The target is a Streptomyces transposase: MSRRPAWLFEGARIYDPSKDCEAVVQFVGEWNDPRTHRIVPDAVFLRPEGGGAEWVVTDHQALRQADAR

The starting antibody Fv, numbered sequentially along each chain: VH: EVQLLESGGGLVQPGGSLRLSCAASGFTFSEYEMSWVRQAPGKGLEWVSSILAFFGFTYYADSVKGRFTISRDNSKNTLYLQMNSLRAEDTAVYYCARHGYLFSNSPDGEPVWGQGTTVTVSS VL: QAVLTQPASLSASPGASASLTCTLRSGISVDDKVIYWYQQKPGSPPQYLLRYYSDSNKQQGSGVPSRFSGSKDASANAGILLISGLQSEDEADYYCMIRHSMPWVFGGGTKLTVL

All structures and binding changes here are computed predictions, not experimental observations.

Could you tell me whether VH Tyr32→Arg is likely to hurt the interaction?

Prediction: No, it probably stays about the same. Tyrosine in this CDR-H1 position only grazes target Arg47, and arginine finds no lasting contact, so little seems at stake. The starting design remains the parent sequence.

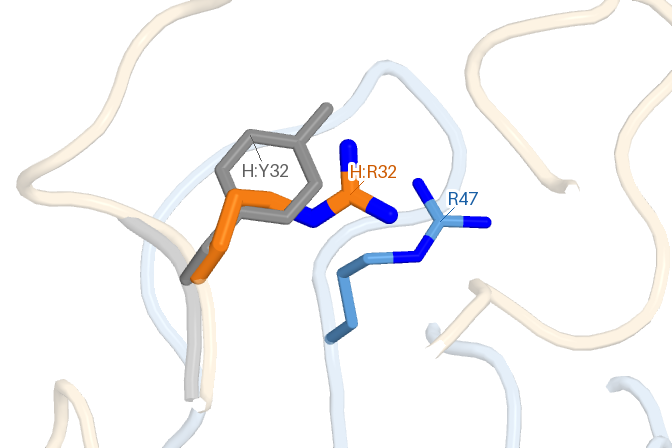
VH Tyr32→Arg beside target Arg47, with the old side chain gray, the new one orange and the target blue. These views use one predicted model apiece and draw its polar contacts as dashes; the text counts only contacts that most of the models share.

Does VH Phe103→Gly tend to improve or spoil binding?

Prediction: It tends to improve it. This CDR-H3 phenylalanine rests against target Gly11, Arg13 and Val24, whereas glycine merely brushes Val24 and Glu49. Meanwhile, VL Val34 gains a backbone hydrogen bond to target Glu10, suggesting that removing bulk lets neighboring loops settle. This design becomes the parent sequence.

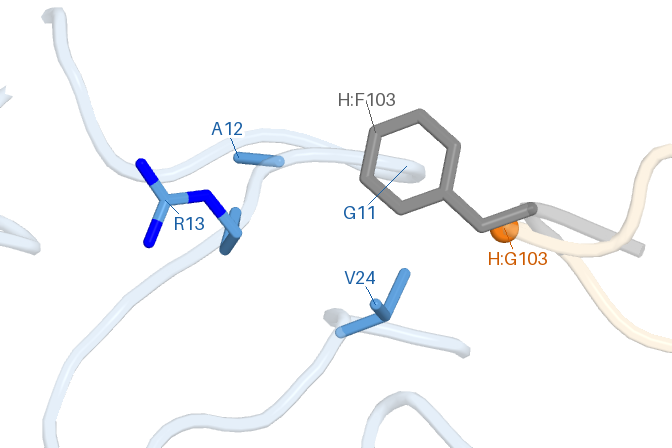
VH Phe103→Gly with target Gly11, Arg13 and Val24.

Could VH Leu102→Val weaken the interaction?

Prediction: Yes, it likely does. Leucine in CDR-H3 lies against target Glu10, Gly11 and Gln26. Valine preserves the backbone hydrogen bond to Gln26 but packs against Gly11 alone, probably for lack of reach. Leucine stays.

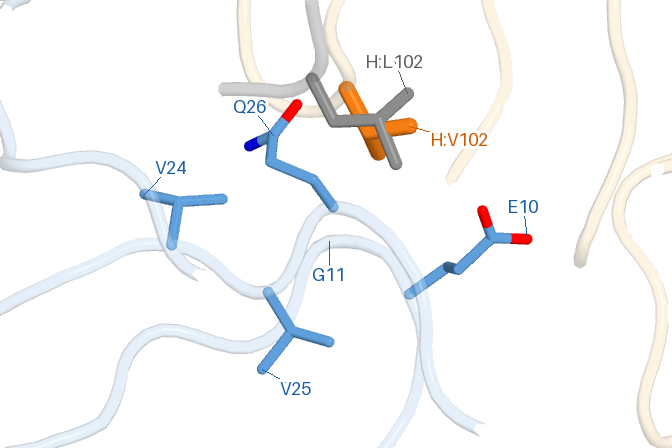
VH Leu102→Val with target Glu10, Gly11 and Gln26.

Hypothetically, would VL Asp32→Gly make binding worse or better?

Prediction: Neither. Both residues only skim target Glu10 from CDR-L1, so the side chain appears to contribute little. The swap is not kept.

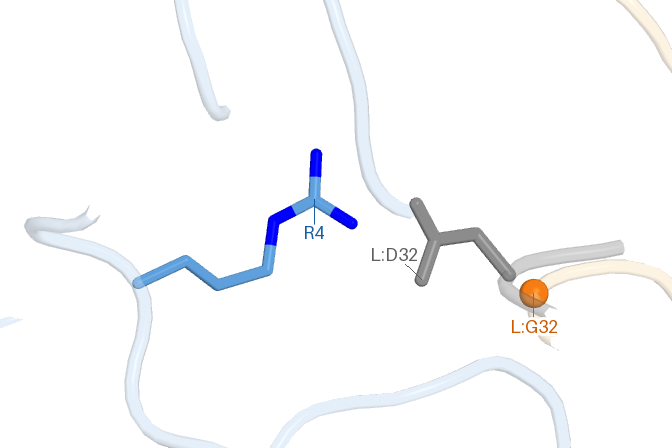
VL Asp32→Gly with target Arg4.

Is VL Tyr53→Leu likely to hurt the interaction?

Prediction: No, it should stay similar. Either residue in this CDR-L2 position meets target Phe9, whose ring may simply need a hydrophobic neighbor. The parent sequence is unchanged.

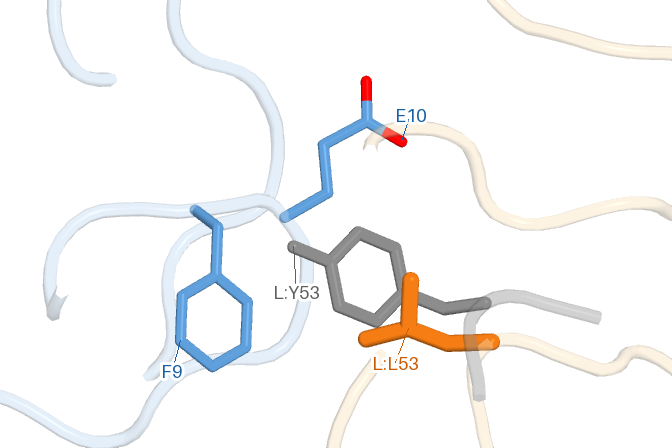
VL Tyr53→Leu with target Phe9 and Glu10.

Would you say VH Gly103→Leu improves or spoils binding?

Prediction: It spoils it badly. Leucine presses on target Val24, which glycine hardly reaches, but the backbone hydrogen bond from VL Val34 to target Glu10 disappears. That bond is also absent with phenylalanine, so bulk here seems to cost more than its packing earns. Glycine stays.

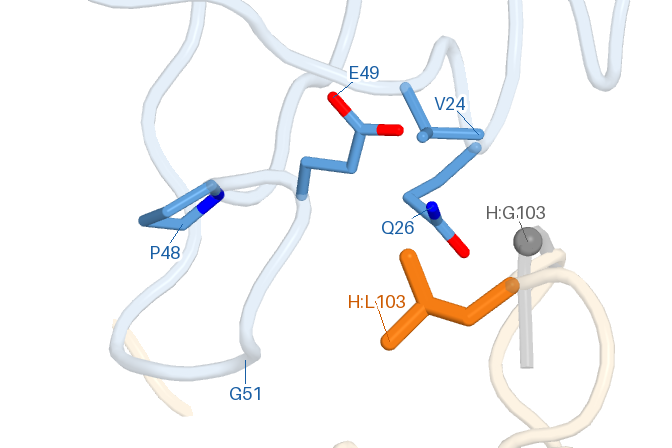
VH Gly103→Leu with target Val24, Gln26 and Glu49.

Could VH Leu102→Asn weaken the interaction?

Prediction: Yes, probably by a lot. Asparagine keeps the backbone bond to target Gln26 and adds a hydrogen bond to the backbone of Val25, yet gives up packing against Glu10 and Gln26. VL Val34 also loses its bond to target Glu10. The new polar contact apparently cannot replace leucine's nonpolar surface, and the swap is dropped.

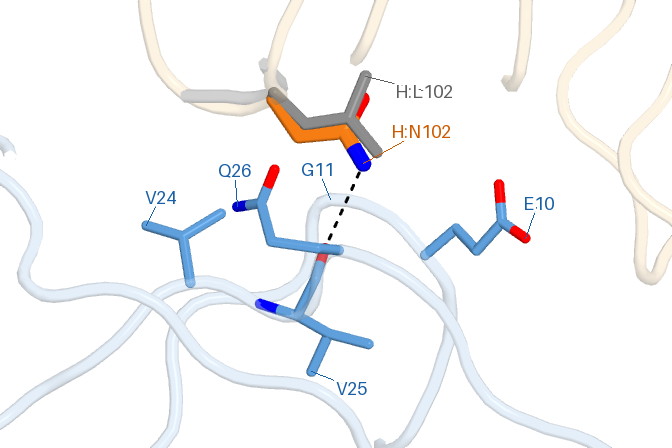
VH Leu102→Asn with target Glu10, Gly11, Val25 and Gln26.

Would VH Phe57→Lys make this a worse binder or a better one?

Prediction: Far worse. The CDR-H2 phenylalanine nestles against target Trp31, Pro34 and Arg35. Lysine cannot be placed reliably, so its contacts are unknown, but a flexible, positive chain plausibly suits this patch of rings and arginine poorly. The parent sequence stands.

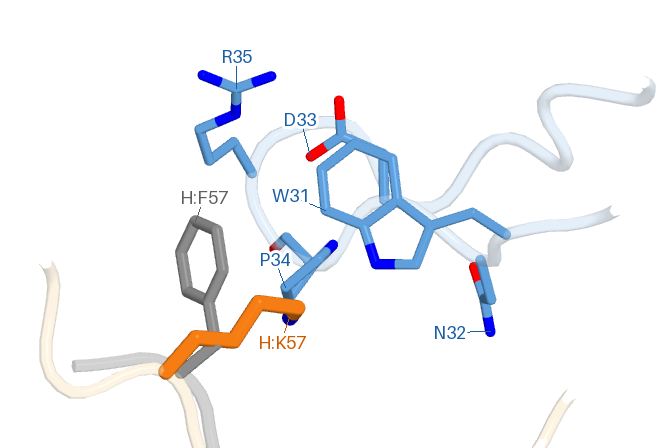
VH Phe57→Lys, laid onto the parent sequence's pose, with target Trp31, Pro34 and Arg35.

Can you tell me whether VH Phe54→Tyr is likely to hurt the interaction?

Prediction: No, it probably changes little. Phenylalanine in CDR-H2 contacts target Ala53 and Glu54. Tyrosine instead lies against target Arg35, Trp55 and Val56 and hydrogen-bonds to Arg35, while VL Arg99 loses its packing with target Phe27. Gains and losses may cancel, and the swap is not carried forward.

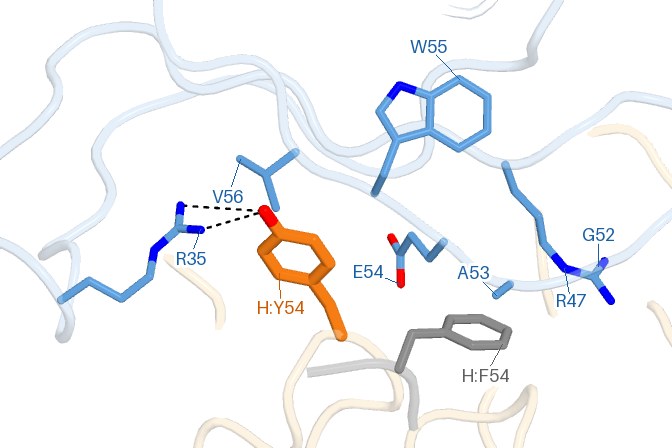
VH Phe54→Tyr with target Arg35, Ala53, Glu54, Trp55 and Val56.

Does VH Leu102→Gln tend to improve or spoil binding?

Prediction: It tends to spoil it. Glutamine hydrogen-bonds to target Glu10, and VL Ser101 gains a bond to target Glu30. However, packing against target Gln26 goes, as does the bond between VL Val34 and target Glu10. All three replacements lose that Gln26 packing, which may explain the preference for leucine. It stays in place.

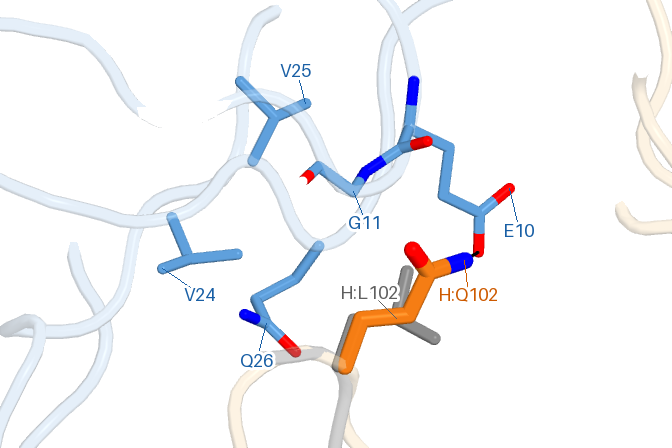
VH Leu102→Gln with target Glu10, Gly11 and Gln26.

Could VH Phe54→Gly weaken the interaction?

Prediction: Unlikely; it should strengthen it. The ring's contacts give way to a backbone hydrogen bond with target Glu54. VH Leu52 now meets target Glu54, VH Ala53 meets target Ala53, and VH Glu31 bonds to the backbone of target Gly52. Glycine seems to let the loop lie closer to the target strand. This design becomes the parent sequence.

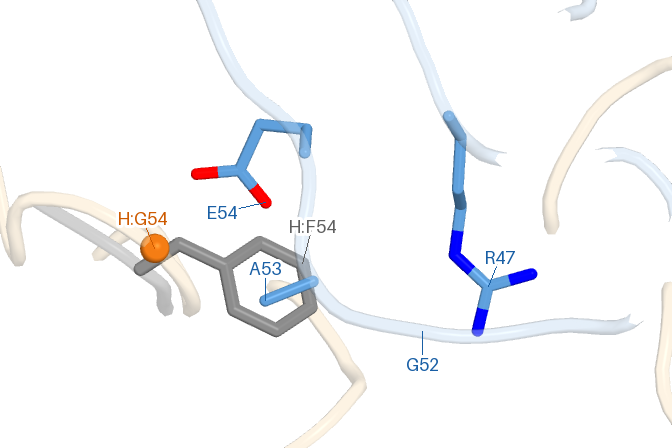
VH Phe54→Gly with target Gly52, Ala53 and Glu54.

Hypothetically, would VL Lys33→Thr make binding worse or better?

Prediction: Much worse. The CDR-L1 lysine only brushes target Glu10 and Phe27, and threonine holds no steady contact, which hardly explains so large a drop. Lost attraction to Glu10 may contribute, as may distant shifts: VH Leu52 and Ala53 lose contacts with target Glu54, and VH Glu33 comes near that like charge. Lysine stays.

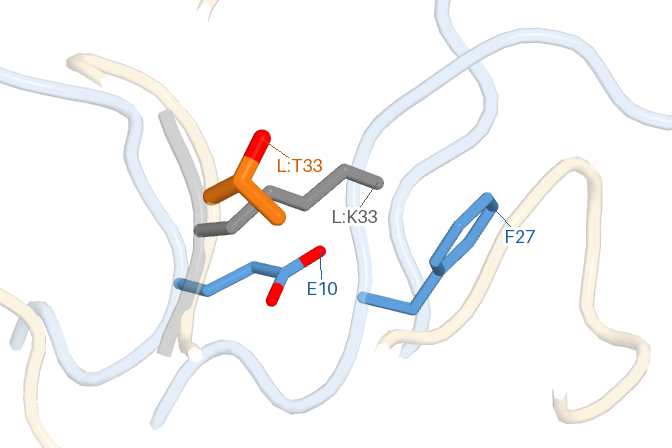
VL Lys33→Thr with target Glu10 and Phe27.

Is VH Phe57→Tyr + VL Tyr53→Phe + VL Ser101→Asn likely to hurt the interaction?

Prediction: No, it should help. VH Tyr57 still covers target Trp31, Pro34 and Arg35, and VL Phe53 still meets target Phe9. In CDR-L3, VL Asn101 grazes target Trp31 as well as serine's neighbors, Phe27 and Glu30. VH Phe55 gains a backbone hydrogen bond to target Arg35 and packing with Trp55, while VH Tyr59 reaches target Pro34. No single swap can take the credit, and all three enter the parent sequence.

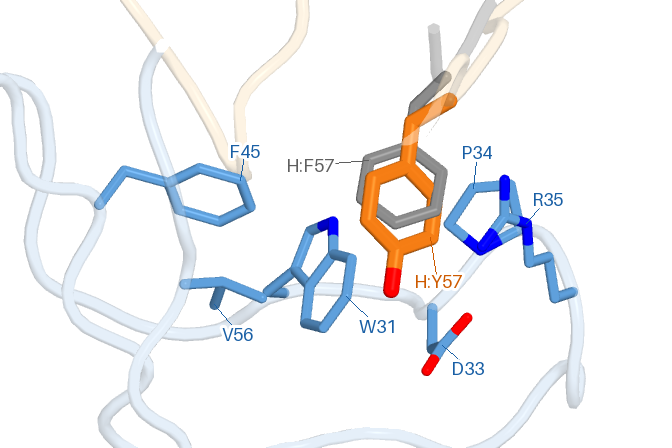
VH Phe57→Tyr with target Trp31, Pro34 and Arg35.

Would you expect VH Gly54→Arg to improve or spoil binding?

Prediction: It should spoil it. Arginine retains the backbone bond to target Glu54 and adds contact with target Ala53, but VH Phe55 comes off target Trp55. A large side chain again seems to hinder the loop's fit, so glycine stays.

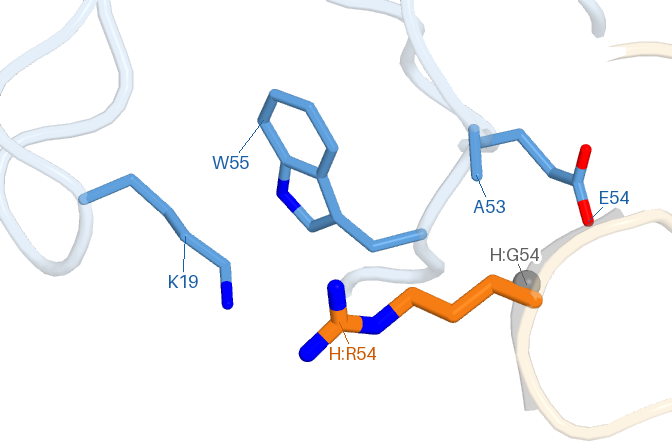
VH Gly54→Arg with target Ala53, Glu54 and Trp55.

Could VH Tyr57→His weaken the interaction?

Prediction: Yes, it likely weakens it. Histidine keeps the packing with target Trp31 but not Pro34 or Arg35, and VH Phe55 loses target Trp55. The smaller, more polar ring probably cannot span this patch. Tyrosine stays.

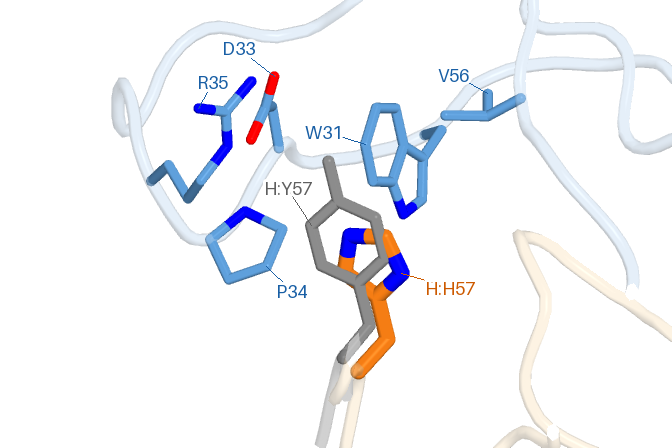
VH Tyr57→His with target Trp31, Pro34 and Arg35.

The best design, predicted to bind far better than the start, carries VH Phe54→Gly + VH Phe57→Tyr + VH Phe103→Gly + VL Tyr53→Phe + VL Ser101→Asn: VH: EVQLLESGGGLVQPGGSLRLSCAASGFTFSEYEMSWVRQAPGKGLEWVSSILAGFGYTYYADSVKGRFTISRDNSKNTLYLQMNSLRAEDTAVYYCARHGYLGSNSPDGEPVWGQGTTVTVSS VL: QAVLTQPASLSASPGASASLTCTLRSGISVDDKVIYWYQQKPGSPPQYLLRYFSDSNKQQGSGVPSRFSGSKDASANAGILLISGLQSEDEADYYCMIRHNMPWVFGGGTKLTVL

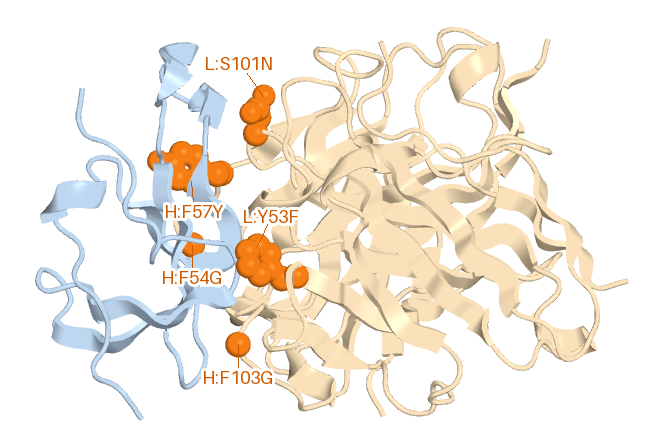
The final complex, with the target pale blue, the binder pale orange and side chains that differ from the start as orange spheres.

What, then, does this target want? The predictions favor a six-membered aromatic ring at VH 57 against target Trp31, Pro34 and Arg35, and leucine at VH 102 against target Glu10, Gly11 and Gln26. They favor glycine at VH 54 and 103, apparently making room for backbone hydrogen bonds to target Glu54 and Glu10. Around these, a hydrophobic residue at VL 53 covers target Phe9, while VL Arg99 and Met102, neither varied here, rest on target Phe27.

The predictions discourage bulk at the two glycines, shorter or polar residues at VH 102, lysine or histidine at VH 57, and threonine in place of VL Lys33, however light that lysine's contacts look.